One phenylalanine stood out at this site on FliW, a flagellar assembly factor from Paenibacillaceae. It sat on a helix, in a surface otherwise built mostly from strands and loops, and a 64-residue minibinder was modelled against it. Everything said here about structures and binding came from computed predictions, not from measurements.

The target sequence: MEISTVRFGKIEIQNTEIITFPQGIPGFEQLHQFVIIKPNLELPFSFLQSVEDGDVAFIVVSPFAFYPEYEFEISEDVKQELTIEEEADVLVWNIVSIRESLEDATINLLAPIILNNKDLLGKQIILQGTKYTVKQKLIPIEHSIMEGGDL

The starting binder: MSEEEIREVLESGLRVAEEVTGRPAEEVALEVLILYAWFLRRFGKDKSAEEVKEEFRKFIEELR

The two are predicted to dock like this:
Amino acid sequence: MEISTVRFGKIEIQNTEIITFPQGIPGFEQLHQFVIIKPNLELPFSFLQSVEDGDVAFIVVSPFAFYPEYEFEISEDVKQELTIEEEADVLVWNIVSIRESLEDATINLLAPIILNNKDLLGKQIILQGTKYTVKQKLIPIEHSIMEGGDL
Amino acid sequence: MSEEEIREVLESGLRVAEEVTGRPAEEVALEVLILYAWFLRRFGKDKSAEEVKEEFRKFIEELR
């Protein structure tokens, strides 16, 4: 099928590539169908593009490329909702964003996106009892001392 | 890294990204920041800000 997007223009996608978010994404609960667009295999980011609204896309990364010790548990309720049977079927993506300052690129480690890559079901979950935040710094602390959180 | 140093790196990366993608620089700023952050974590250990800036410039020029 063909969809029109603001970022990529008209693109061809197969129905077998569509990821369903039964509850949408927080703030975009009306949007249930997304596709992953990987612009270049050597780039560390992808786009989670809405099929239903070509103006809506999120830039996502594998959190483990930036925070190798990132870990969390997926609740049984979420596993049942996403029909997760095996660890190998799970992909994790986190939304990255920029604030008003270019130095303020952040990754939302509090709310990972969980994808069942076998059944193509996704959900953004909010982690409980964790030290992770919505605005985790993307640029390493040794290279961001002028913006350090010590203040 | 100072704000000026970050701005210099981003401006260089934005010019290359503009040429490669054909999109206005303001539309690809986050992509450049992600790439820079990833580059720093992978290649920036034990290097000065000036060394990292030069190596990053070379890296993005090669993506052209």

That phenylalanine was F66, and the binder's second helix met it with A37, W38 and R41. Along the same helix, L30, L33 and I34 covered hydrophobic target residues including F45, V96 and I98, while E31 formed a salt bridge with target R7. Each trial mutated the best design so far, which I'll call the parent.

## Trial 1: I6V

We began in the binder's first helix, where I6V shortened an isoleucine that only grazed target E103. Predicted binding was essentially unchanged, and the parent stayed. The valine brushed target E103, I139 and P140, probably too lightly to matter.

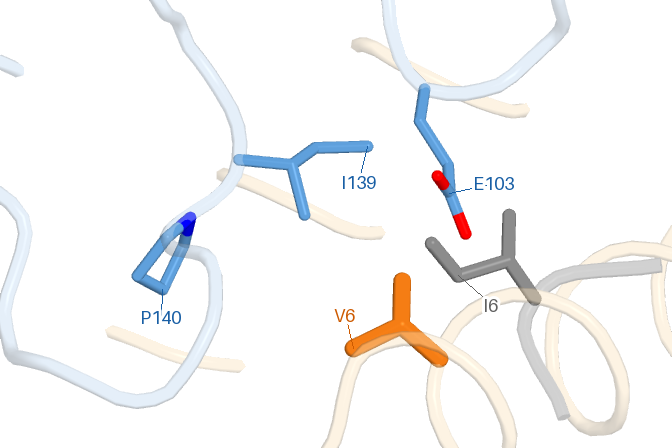
I6V near target E103, I139 and P140, with the old side chain in gray, the new one in orange and target residues in blue. Dashes in these pictures mark polar contacts in a single prediction; the discussion ignores those that don't recur across predictions.

## Trial 2: I6R

I6R replaced that same isoleucine, at the fringe of target E103, with a long, positively charged side chain. The mutation was predicted to boost binding, and it was carried forward. The arginine found no steady partner, but binder I34 gained contact with target V61, and binder L35 with target F45. The benefit may therefore have come indirectly, through the seating of the second helix.

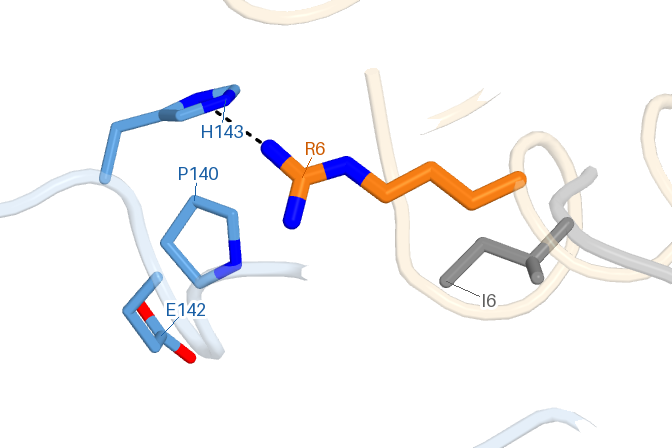
I6R, with the old binder laid onto the new pose, near target P140, E142 and H143.

## Trial 3: I34W

In the middle of the second helix, I34W put a bulky ring system where isoleucine had nestled among target F45, V61, V96 and L138. The modelled interaction got far weaker, and the mutation was dropped. The binder could no longer be placed reliably, most likely because this hydrophobic pocket had too little room for tryptophan.

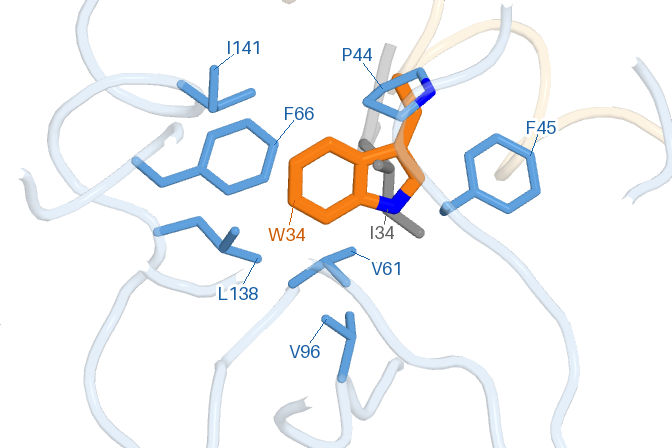
I34W among target residues including F45, V61, F66, V96 and L138.

## Trial 4: R23E+A37E

R23E+A37E introduced two glutamates. Binder R23, in a loop, had been close to the similarly charged target R7, while A37 had rested against target F66, L138 and I139. This variant was predicted to bind far worse and was set aside. No dependable pose emerged. Burying a charge at position 37 plausibly outweighed any relief of repulsion at 23, although neither mutation was tested alone.

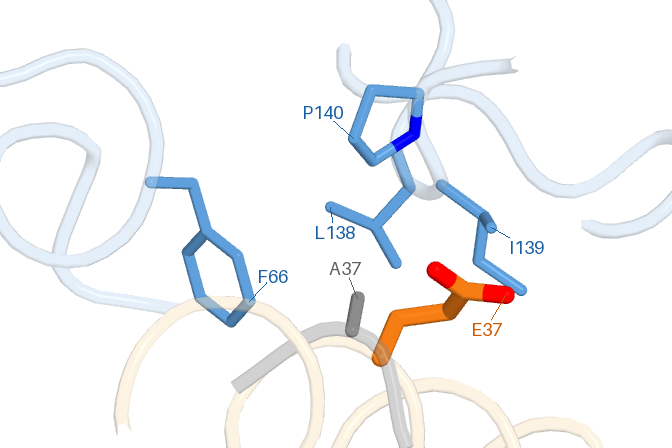
A37E, with the variant laid onto the parent's pose, beside target F66, L138, I139 and P140.

## Trial 5: R41N

R41N shortened a second-helix arginine that hydrogen-bonded to the backbone of target F66 and L138 and lay against F66 and P140. Predicted binding was weaker, so the arginine stayed. Asparagine merely skimmed target A65 and F66. Its amide can donate hydrogen bonds too, but it apparently lacked the reach to find those backbone oxygens.

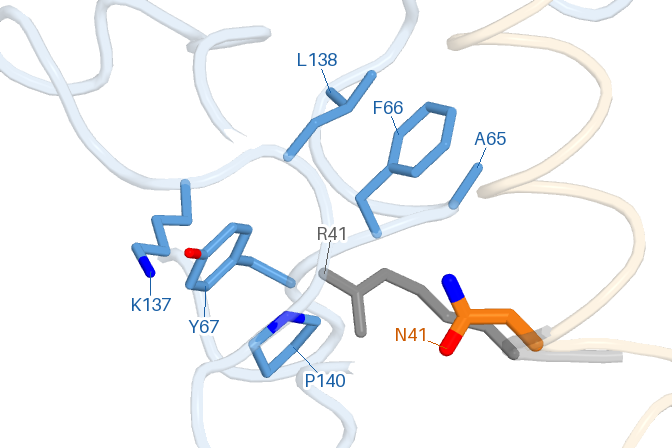
R41N with nearby target residues including A65, F66, L138 and P140.

## Trial 6: I34E

With I34E, an acidic side chain replaced the isoleucine facing target F45, V61, V96 and L138. The mutation was predicted to diminish binding sharply and was not kept. The binder's position became uncertain. A carboxylate is costly to strip of water, and this nonpolar pocket presumably offered nothing in return.

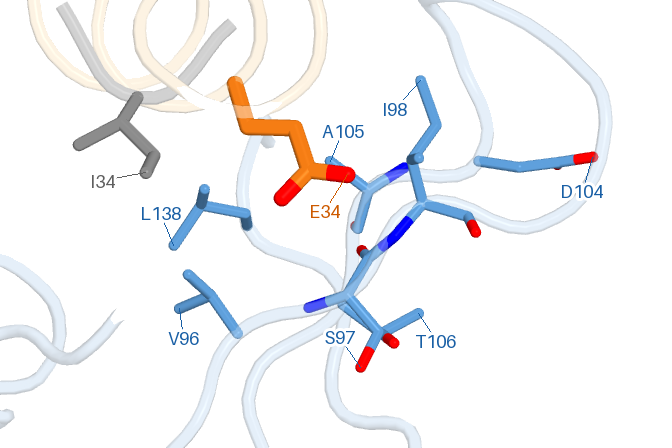
I34E, with the variant laid onto the parent's pose, near target V96, I98, A105 and L138.

## Trial 7: L33Y

One position earlier, L33Y exchanged the leucine touching target I98, L102 and A105 for a larger aromatic residue. The design was predicted to bind worse, leaving the parent in place. There was no trustworthy pose from which to read contacts, but crowding against the target's loop seemed a reasonable explanation.

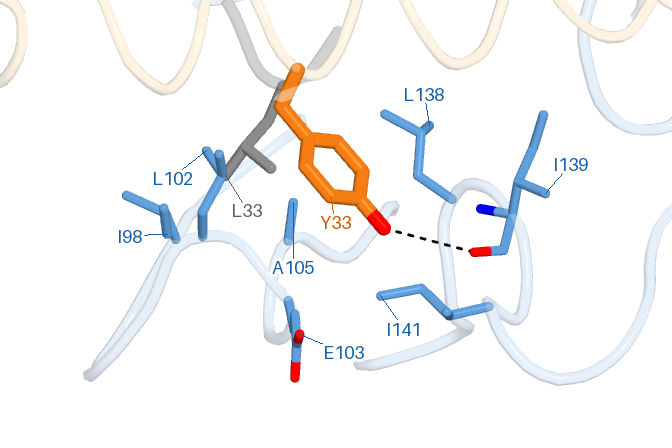
L33Y beside target residues including I98, L102, A105 and I139.

## Trial 8: L33A

L33A cut the same leucine back to a methyl group, removing most of what had met target I98, L102 and A105. Predicted binding was far stronger, and this became the parent. Alanine kept only the contact with target L102, while binder L10 gained one with target I139. A small residue here may have let the helices settle more closely onto the target, which would also fit the tyrosine result.

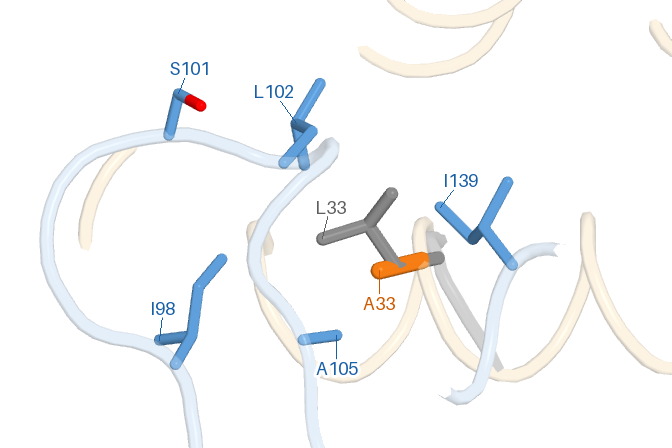
L33A with target I98, S101, L102, A105 and I139.

## Trial 9: A37I

A helical turn further on, A37I enlarged the alanine lying against target F66, L138 and I139. The modelled interaction got much weaker, and alanine was retained. Isoleucine touched target F66, I139 and P140, but its neighbors suffered. Binder Y36 lost target I139, binder W38 lost target F66, and binder R41 lost its hydrogen bond to target L138. The branched side chain seemed to act as a wedge, holding the helix away.

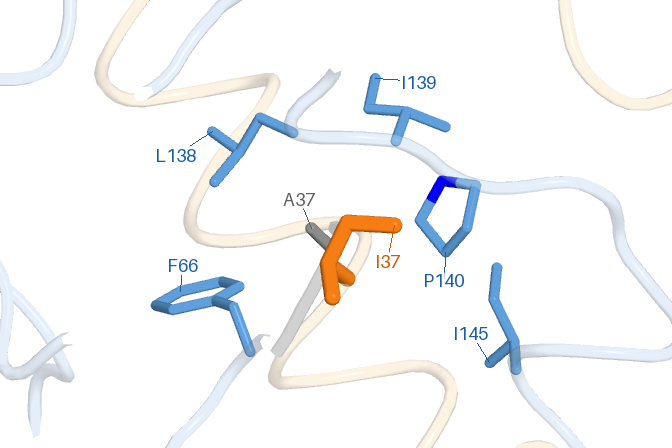
A37I against target F66, L138, I139 and P140.

## Trial 10: A33L+W38Y

A33L+W38Y restored leucine where alanine touched target L102, and substituted tyrosine for the tryptophan on target P44 and F66. Together they were predicted to diminish binding, and neither was kept. Leucine again met target I98, L102 and A105, and tyrosine met P44, A65 and F66, but binder L10 lost target L102 and I139. Trial 8 made leucine the likelier cause, while the tyrosine's own effect remained unknown.

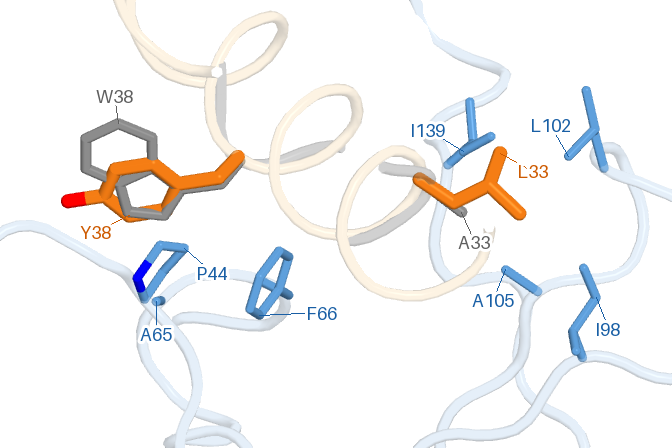
A33L+W38Y with target residues including P44, F66, I98, L102 and A105.

## Trial 11: R41K+L63S

R41K+L63S altered both the arginine bonded to the backbone of target F66 and L138 and a third-helix leucine resting on target L43. Predicted binding was weaker, and the parent stood. Lysine still lay against target F66 but made no backbone hydrogen bonds, and serine only grazed target N40 and L43. Positive charge alone thus did not reproduce arginine's contacts, though either mutation could have caused the decline.

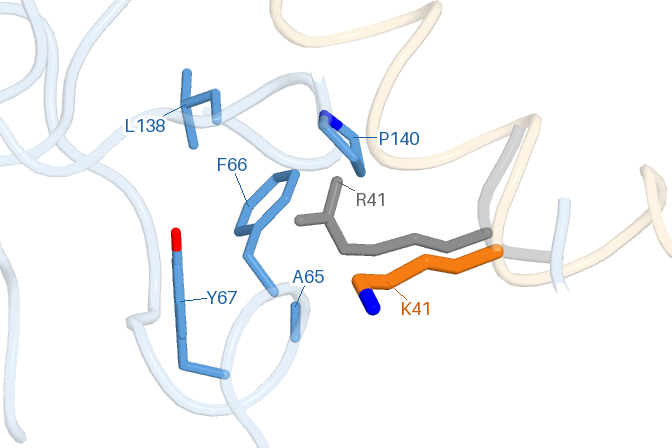
R41K near target A65, F66, Y67, L138 and P140.

## Trial 12: I34V

I34V removed a single carbon from the side chain in the pocket of target F45, V61, V96 and L138. This design was predicted to bind better and took over as parent. Valine kept only target F45 and V96, and binder L35 lost its contact with F45, so the contacts did not explain the gain. Taken with tryptophan and glutamate, the result suggested a pocket suited to something compact and nonpolar.

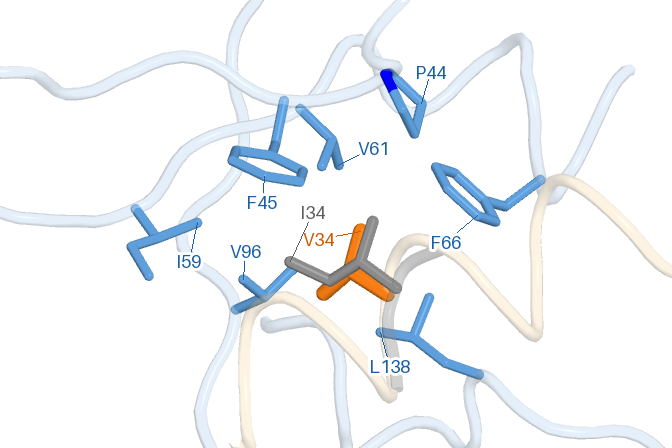
I34V among target residues including F45, V61, V96 and L138.

## Trial 13: V9I

Back in the first helix, V9I added a carbon to a valine that had no lasting contact with the target. The modelled interaction stayed about the same, and so did the parent. Isoleucine likewise remained off the interface. Binder R6 picked up target I139 and binder R41 picked up target P140, without evident benefit.

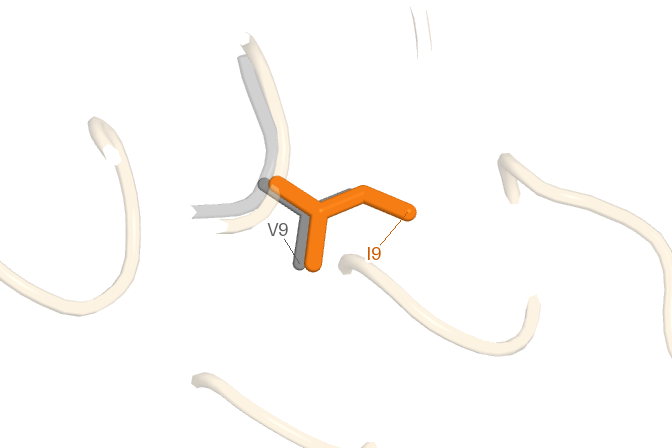
V9I, with no target residue close enough to be drawn.

## Trial 14: E11R+L30F

E11R+L30F reversed a first-helix charge that barely reached target L102, and enlarged the leucine seated on target I59, V96, S97 and I98. Predicted binding was far weaker, and the pair was discarded. The complex had no convincing arrangement. Given how enclosed the leucine had been, I suspected that the rigid ring did not fit, but the two mutations were never separated.

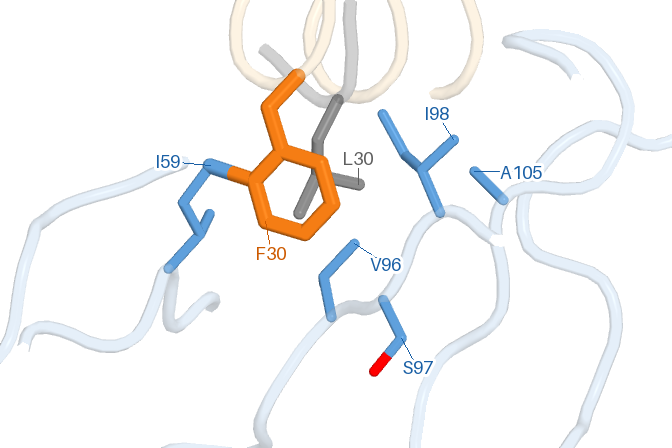
L30F with target I59, V96, S97, I98 and A105.

## Trial 15: R6V+V9I

R6V+V9I replaced an arginine that by now formed a salt bridge with target E103, along with the valine that sat off the interface. The combination was predicted to boost binding, and both mutations were carried forward. Binder V6 lay against target I139, while I9 still had no steady target partner. Nearby, binder M1 gained a backbone-to-backbone hydrogen bond with target E142, and binder E3 met target I141.

V9I alone had changed little, which pointed to R6V or to the pairing. Yet valine at position 6 had made no difference in trial 1, where arginine later helped, so its value probably depended on the other mutations now present.

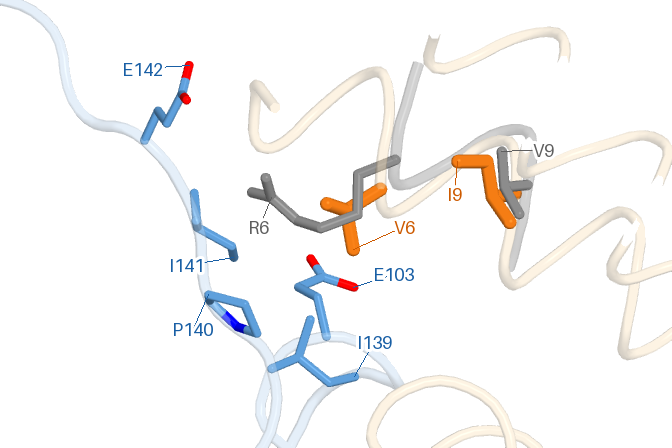
R6V+V9I with target E103, I139, P140, I141 and E142.

## Trial 16: L10F

L10F placed an aromatic ring where a first-helix leucine spanned target L102, E103 and I139. The variant was predicted to bind much worse, so leucine stayed. Phenylalanine kept only target L102. Although binder A37 gained target I139, binder M1 lost its hydrogen bonding to target E142, and binder R23 lost its bond to the backbone of target R7. Such scattered losses suggested that the ring had shifted the whole binder.

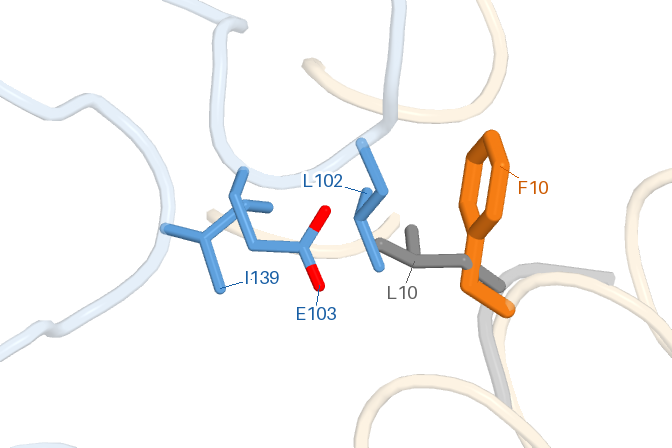
L10F beside target L102, E103 and I139.

## Trial 17: R7T

R7T changed the binder's own R7, a first-helix residue in a salt bridge with target E103. Predicted binding held roughly level, and the parent was retained. Threonine made a hydrogen bond to the same glutamate, so a neutral polar contact apparently served about as well as the charged one.

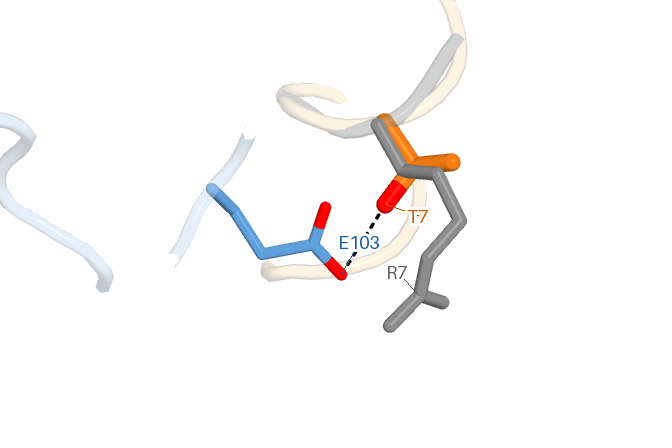
R7T on the binder, with target E103.

## The best design and its lessons

The best design came from trial 15. It differed from the start by I6V+V9I+L33A+I34V and was predicted to bind far better, with a confidently modelled interface.

Its sequence: MSEEEVREILESGLRVAEEVTGRPAEEVALEVAVLYAWFLRRFGKDKSAEEVKEEFRKFIEELR

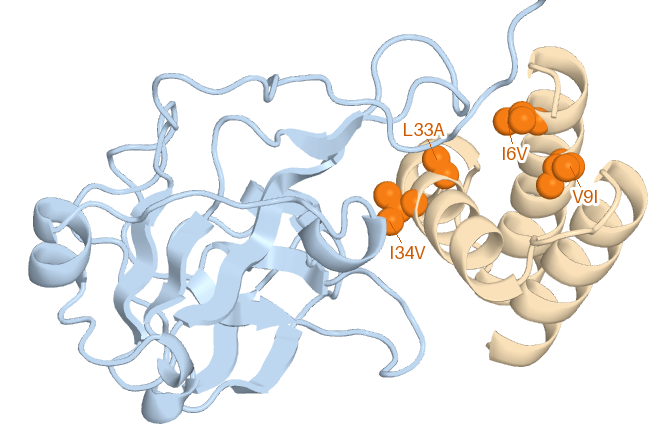
The whole final complex, with the target in pale blue, the binder in pale orange and the side chains that differ from the start as orange spheres.

So what did FliW want from a binder? The predictions favored a closely fitting, largely hydrophobic second helix: alanine at 33 against target L102, valine at 34 against F45 and V96, and alanine at 37 against F66 and L138. Around these, the best design kept L30 on the target's strands, W38 on target P44 and F66, and E31 paired with target R7, though none was tested alone. At 41 the predictions favored arginine, which reached the backbone of target F66 and L138.

On the first helix, they favored leucine at 10 to span target L102 and I139 and, in the final setting, valine at 6, with the binder's N-terminus bonded to target E142. Positions 7 and 9 tolerated the substitutions tried. What the predictions argued against was extra bulk at 10, 33, 34 or 37, and possibly at 30, a short side chain at 41, and negative charge in the hydrophobic center, at 34 and probably at 37.